The binder covers the N-terminal stretch of the quinolone resistance protein from Caryophanon latum, a surface of short strands and loops with many hydrophobic side chains. The 80-residue minibinder meets it with two helices, its third strand and nearby loops.

Target sequence: MAIGIVFERCHFVDCTFSHIDFTDASFLHCDLSNCTFSNSLLYRTAFTNCKMVGTKFVGMTLTATSFVDCLMERAAFEESVWKHVTYQASTLTNSDWYAVKHDHLLIDRCELTDARFEETTLNGVDISTSQFSALHISKDDVEGCIIHAEQAPILLAICGIRLKEAVD

Starting binder: DDELKLRVFFRRKGSDEVEESVIDLDDIRSSEELSEAIQAAIDEARRLAADGEIRPLFVFRIFEGSFGEILRERAERARR

Predicted complex (target, then binder):
Amino acid sequence: MAIGIVFERCHFVDCTFSHIDFTDASFLHCDLSNCTFSNSLLYRTAFTNCKMVGTKFVGMTLTATSFVDCLMERAAFEESVWKHVTYQASTLTNSDWYAVKHDHLLIDRCELTDARFEETTLNGVDISTSQFSALHISKDDVEGCIIHAEQAPILLAICGIRLKEAVD
Amino acid sequence: DDELKLRVFFRRKGSDEVEESVIDLDDIRSSEELSEAIQAAIDEARRLAADGEIRPLFVFRIFEGSFGEILRERAERARR
């Protein structure tokens, strides 16, 4: 009954995928750089060890979908809807999360420097295990975000508060 | 070298031997046609597994190269 489809070592650079049902599909060691997913079904889909620089999931619905050990610099997710989506051990530098609606979003050990979360709440989202030197997010959208104490200076700067350098 | 082939690896039910099927994409000129071909391959794999002919795991591999560049070049030639 459950059918697994694995795309292994596929090089789909600069392609558009439209109207494909990727249910229970896995992408392993693929290069999906500058690809666009459009009107496709990403349900129980996994991306592992993939290069996804500039990959676009604009206006997509992602359900029970994971990204593990992926390079997703400048990936774009504008206006996507996510349910049970996981990003783990992945690089999301300069990624665009404009107007993303999410439920049960997990972010673990990711690089988020300069990720943009305009119109995307991080309320209840735990980014404490991730790294970033800057985030582009409003005070309203950062409310309720769960962080590690070491990350507080960046969040304070977002709110217009500057920390005086301190010893210990 | 610039051939577009979708290689599909699978096993028949009751066998550990890996078999290969090759889907020739030489006539594909656009991302839309590529998407249709991929969906058709997925549909066939799902059908065979549901019928009990093959094990429910398929591995797809594509010849190395910039797929987007090849498709763009083919689209340019088709406009000639």

All structures and outcomes here are computed by a prediction model, and none is measured in an assay. Each variant is built on and compared with the reference, the best design so far.

## Variant 1: position 38

Binder isoleucine 38, in the first helix, goes to phenylalanine. The isoleucine nestles among target Phe7, Phe12, Phe17 and Ile20. Predicted affinity falls sharply. The ring reaches only Phe12 and Phe17, and binder Ile42 shifts from target Phe22 to Ile5, suggesting that an aromatic is too bulky for this cluster.

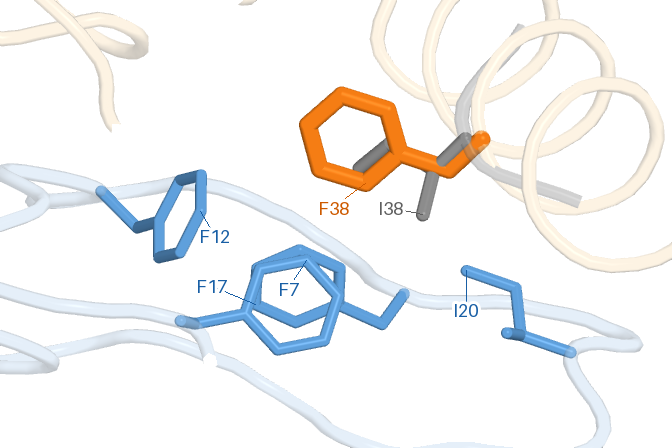
Isoleucine 38 to phenylalanine beside target Phe7, Phe12, Phe17 and Ile20, with the old side chain gray, the new one orange and target residues blue. Dashes in these pictures mark polar contacts in a single prediction; some don't hold up in repeat predictions, and the text doesn't count them.

## Variant 2: positions 11, 15, 54 and 62

Four binder loop residues change: arginine 11 to proline, serine 15 to threonine, isoleucine 54 to valine and isoleucine 62 to glycine. Only Ile62 has steady contacts, with target Cys10 and Phe12. The variant ranks about level with the reference. Gly62 loses both contacts, but binder Phe60 picks up Cys10 and binder Leu34 picks up Phe12, which may compensate.

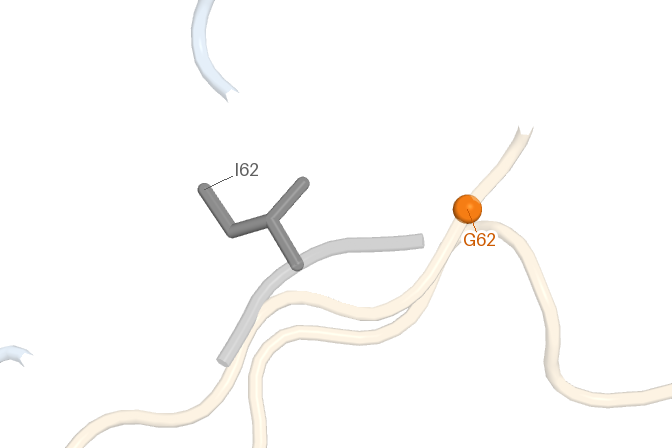
Isoleucine 62 to glycine, with the old binder laid onto the new pose and no target residue close enough to draw.

## Variant 3: positions 31, 42, 50 and 60

The binder takes serine 31 to lysine, isoleucine 42 to valine, alanine 50 to phenylalanine and phenylalanine 60 to tryptophan. Ser31 hydrogen-bonds to target Thr16, Ile42 touches Phe22, Ala50 grazes Ile3, and Phe60 lies against Ile5 and Phe7. This variant is predicted to bind far more weakly. It has no reliable modelled placement, so contacts cannot identify the cause.

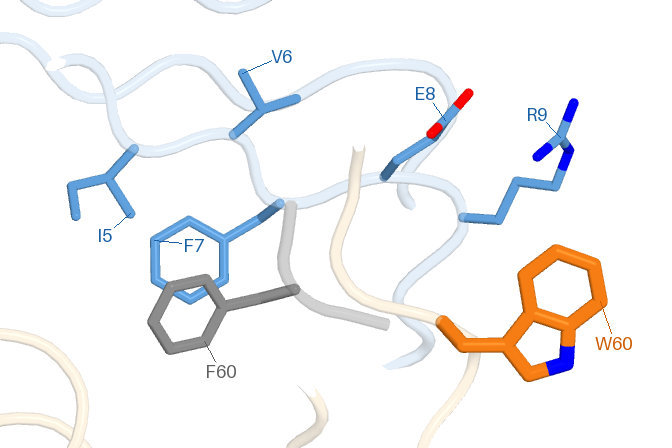
Phenylalanine 60 to tryptophan, laid onto the earlier pose beside target Ile5, Val6, Phe7, Glu8 and Arg9.

## Variant 4: positions 31 and 60

Binder serine 31 to proline is paired with phenylalanine 60 to tryptophan. Ser31 bonds to the backbone of target Thr16, while Phe60 adds backbone bonds with Val6 and Glu8 to its packing on Ile5 and Phe7. Predicted affinity is lower. Proline cannot donate a hydrogen bond and merely touches Thr16. Trp60 keeps only the Glu8 bond, and binder Arg61 loses its salt bridge to Glu8. The larger ring may disturb the strand pairing, though either substitution could be responsible.

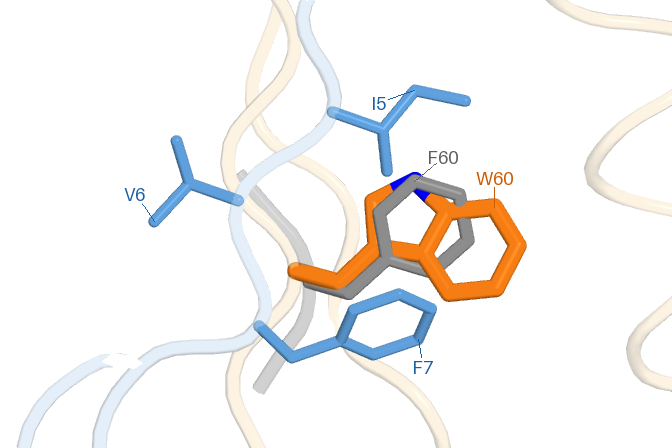
Phenylalanine 60 to tryptophan beside target Ile5, Val6 and Phe7.

## Variant 5: position 58

In the binder's third strand, phenylalanine 58 goes to valine. The phenylalanine touches target Ile3 and Ile5 and forms backbone bonds with Gly4 and Val6. The variant is predicted to bind more tightly and becomes the reference. Val58 keeps both bonds and the Ile3 contact, while binder Ile42 now reaches Ile5. Valine favors strands, and its smaller size may let the helix settle closer.

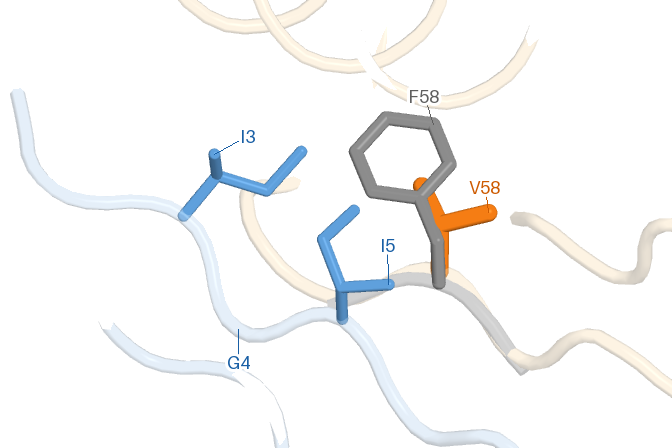
Phenylalanine 58 to valine beside target Ile3, Gly4 and Ile5.

## Variant 6: positions 34 and 58

Binder leucine 34, which touches target Phe12 and Cys15, goes to histidine, and valine 58, which touches Ile3, goes to isoleucine. The pair ranks lower. His34 adds target Phe17 and Ile58 trades Ile3 for Ile5, but binder Ile38 loses Phe12 and Phe17, and Ser31 loses its Thr16 bond. A polar ring may be intruding on the hydrophobic cluster, though its effect is not isolated.

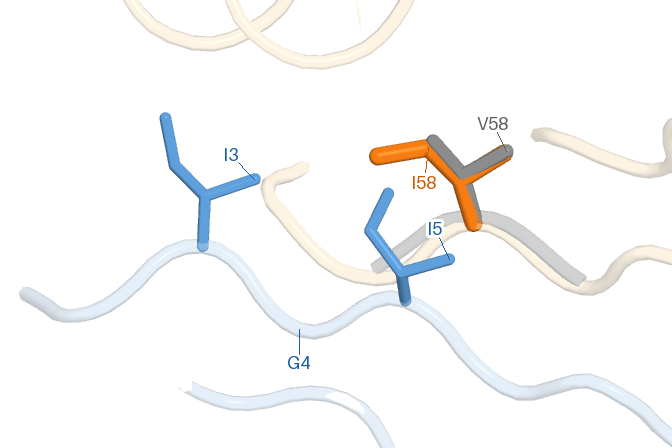
Valine 58 to isoleucine beside target Ile3, Gly4 and Ile5.

## Variant 7: position 69

Glutamate 69 to leucine alters a residue in the binder's second helix with no steady target contact. Predicted affinity is essentially unchanged. Leu69 only brushes target Val13, probably burying too little surface to matter.

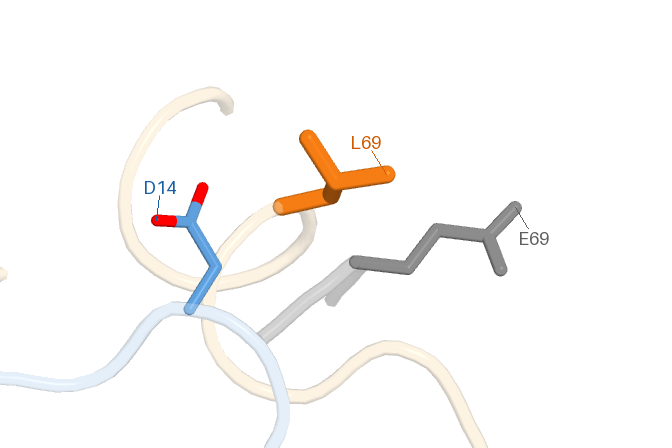
Glutamate 69 to leucine near target Asp14.

## Variant 8: positions 49 and 67

Binder alanine 49, against target Ile3, goes to phenylalanine, and phenylalanine 67, against Phe12 and Cys15, goes to leucine. Predicted affinity is higher, and both substitutions enter the reference. Phe49 spreads over target Met1, Ala2 and Ile3, while Leu67 keeps its packing and adds a backbone bond with Val13. Covering the target's N-terminus, a closer fit at 67, or both could explain the gain.

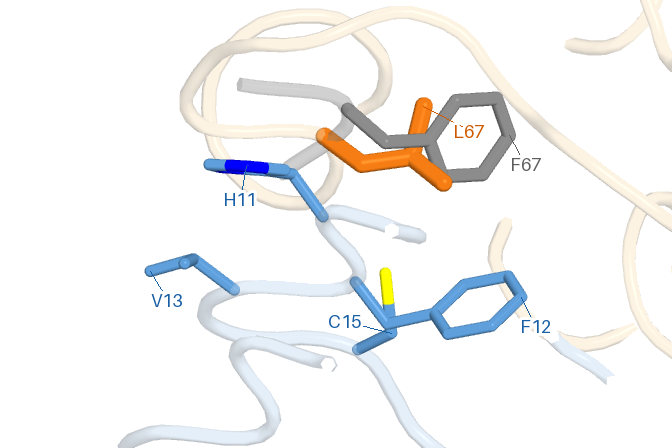
Phenylalanine 67 to leucine beside target His11, Phe12, Val13 and Cys15.

## Variant 9: positions 45 and 64

The binder takes alanine 45 to arginine and glutamate 64 to serine. Ala45 grazes target Ile3 and Ile5, and Glu64 rests on His11. The ranking hardly moves. Arg45 still only grazes the isoleucines, which offer its charge no partner, and Ser64 replaces packing with a backbone hydrogen bond to His11, perhaps an even trade.

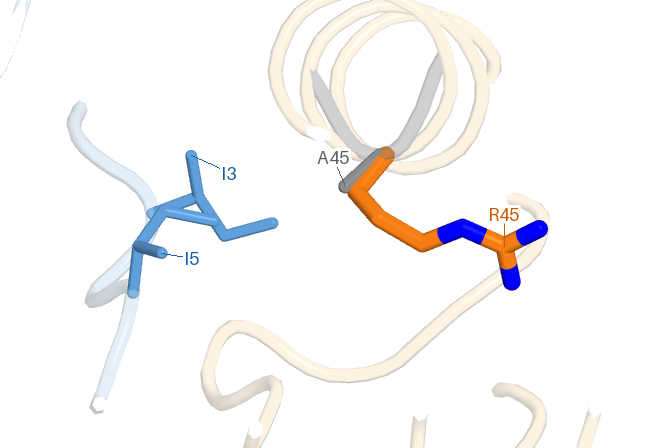
Alanine 45 to arginine beside target Ile3 and Ile5.

## Variant 10: positions 31, 62, 64 and 66

Here the binder substitutions are serine 31 to aspartate, isoleucine 62 to leucine, glutamate 64 to alanine and serine 66 to asparagine. The old residues contact, respectively, target Thr16, Cys10 and Phe12, His11, and Val13. The variant is predicted to bind more tightly, so all four carry forward.

Asp31 keeps the Thr16 bond and also touches Cys15, while Asn66 only skims Val13 and Asp14. Leu62 and Ala64 both bond to target His11 through their backbones, and binder Phe63 now leans on it. A better-seated loop around His11 is a plausible reason, but no single substitution can be credited.

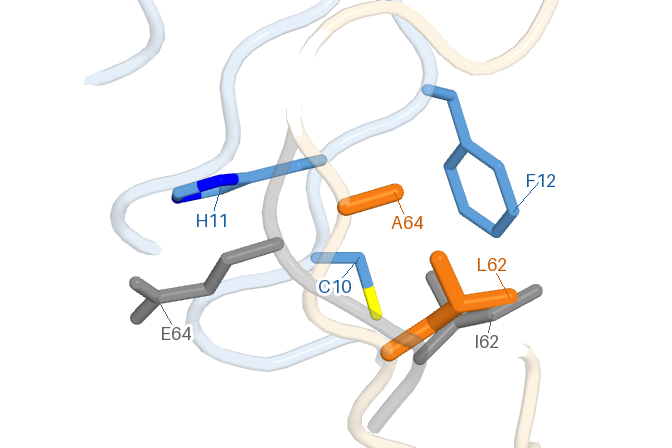
Isoleucine 62 to leucine and glutamate 64 to alanine beside target Cys10, His11 and Phe12.

## Variant 11: position 38

Binder isoleucine 38 to valine shortens the side chain lying among target Phe7, Phe12, Phe17 and Ile20. Predicted affinity stays about the same. Val38 retains only Phe7 and Ile20, so the cluster apparently need not be completely filled.

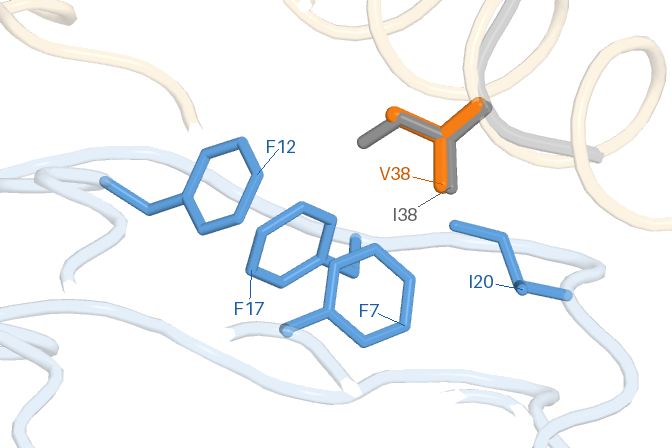
Isoleucine 38 to valine beside target Phe7, Phe12, Phe17 and Ile20.

## Variant 12: position 38

Binder isoleucine 38 to leucine moves the side chain's branch point amid the same four target residues. This variant ranks alongside the reference. Leu38 loses Phe7 and keeps the rest. Since that loss is tolerated, bulk seems the likelier problem with phenylalanine, although it was tried on an earlier reference.

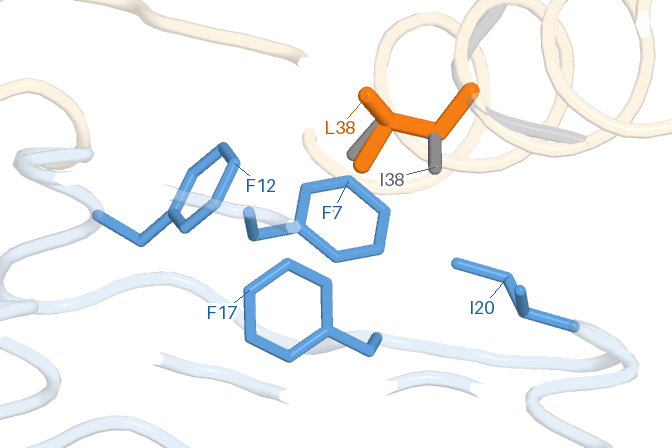
Isoleucine 38 to leucine beside target Phe7, Phe12, Phe17 and Ile20.

## Variant 13: position 46

Binder arginine 46 goes to leucine. The arginine touches target Ile3, bonds to the backbones of Asp21 and Thr23, and forms a salt bridge with Asp21. There is no clear change in predicted affinity. Leu46 keeps only Ile3, suggesting that the polar contacts add little net benefit, perhaps because water competes for them.

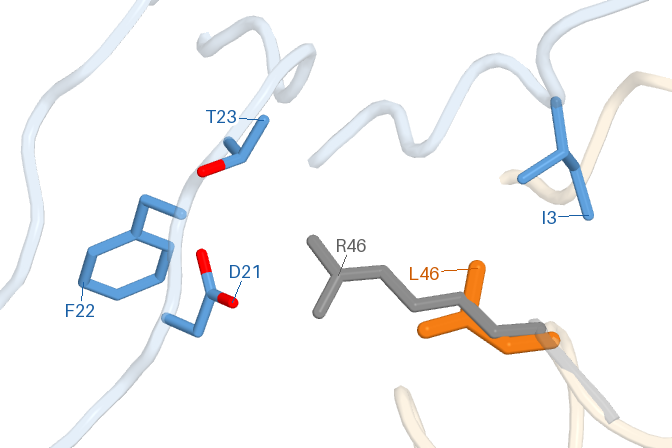
Arginine 46 to leucine beside target Ile3, Asp21, Phe22 and Thr23.

## Variant 14: position 46

Binder arginine 46 to lysine keeps the positive charge that pairs with target Asp21. The variant is predicted to bind about as tightly as the reference. Lys46 makes only glancing contact with target Ile3, Asp21 and Thr23, again implying that arginine's network is dispensable.

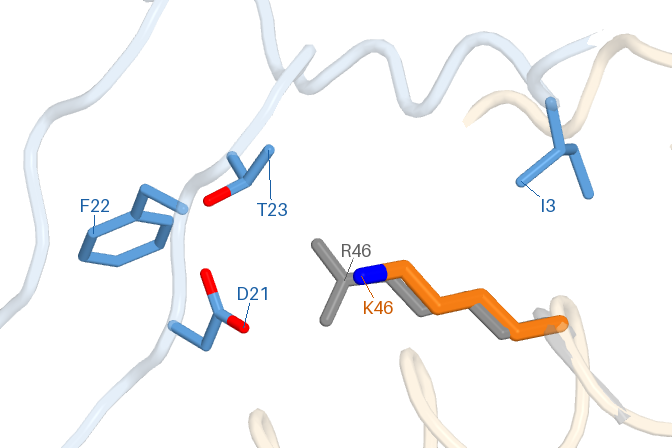
Arginine 46 to lysine beside target Ile3, Asp21, Phe22 and Thr23.

## Variant 15: position 68

Glycine 68, in the binder's second helix, goes to asparagine. The glycine forms a backbone bond with target Val13. The variant is predicted to bind more weakly. Asn68 touches and bonds to target Asp14, but the Val13 bond disappears, as does binder Ala64's bond to His11. The added side chain probably holds the two backbones apart.

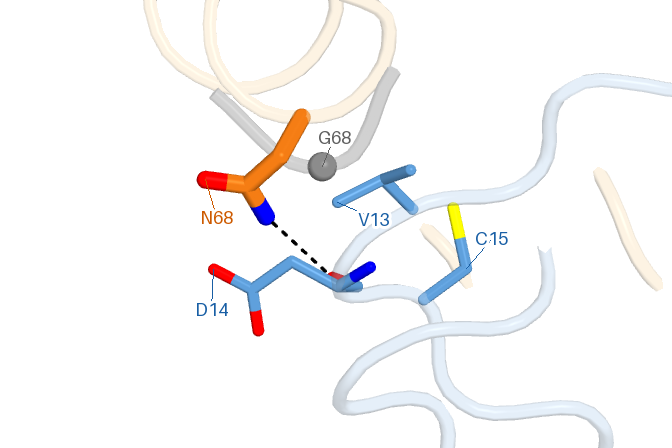
Glycine 68 to asparagine beside target Val13, Asp14 and Cys15.

## Variant 16: positions 34, 35, 46 and 57

The binder takes leucine 34 to threonine, serine 35 to aspartate, arginine 46 to tryptophan and leucine 57 to isoleucine. Leu34 touches target Cys15, Ser35 bonds to the backbones of Thr16 and Ser18, Arg46 pairs with Asp21, and Leu57 touches Gly4. Predicted affinity is much lower. The model cannot place the binder with confidence, leaving the cause open. One suspect is Asp35, which brings a charge next to target Ile20 and removes serine's hydrogen-bond donor.

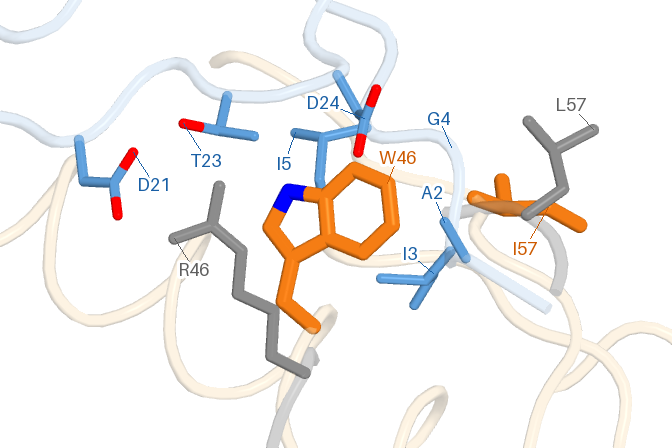
Leucine 57 to isoleucine and arginine 46 to tryptophan, laid onto the earlier pose beside target Ala2, Ile3, Gly4, Ile5, Asp21, Thr23 and Asp24.

## What this target wants

The best design is variant 10, which includes the substitutions from variants 5 and 8. It ranks far higher than the start and has a confidently predicted interface.

Final binder: DDELKLRVFFRRKGSDEVEESVIDLDDIRSDEELSEAIQAAIDEARRLFADGEIRPLVVFRLFAGNLGEILRERAERARR

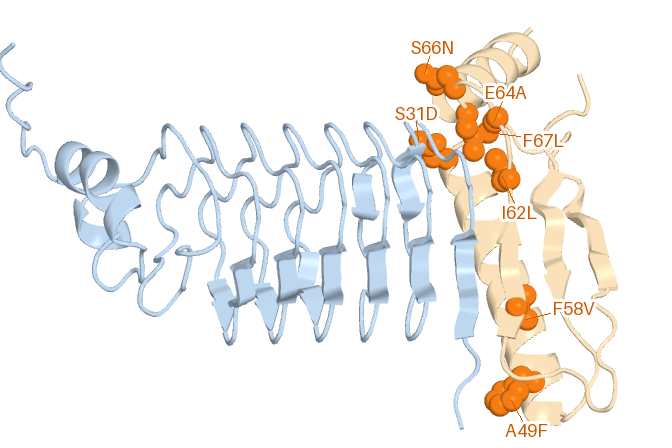
The final complex, with the target pale blue, the binder pale orange and side chains that differ from the start as orange spheres.

The predictions favor a binder that follows the target's backbone closely. Binder positions 56, 58 and 60 pair with target Gly4, Val6 and Glu8, and valine is preferred to phenylalanine at 58. Binder positions 62 and 64 bond to target His11, and glycine at 68 allows a close approach to Val13.

Against the target's hydrophobic cluster, they favor isoleucine, leucine or valine at binder position 38, supported by Leu34, Ile42 and Phe60, with Asp31 and Ser35 bonding to the target backbone nearby. Binder Phe49 and Leu67 are favored as a pair. Position 46 accepts leucine or lysine despite losing its salt bridge.

The substitutions to avoid are phenylalanine at 38 and asparagine at 68. Tryptophan at 60 and polar residues at 34 are also suspect, though each was tried only alongside other substitutions.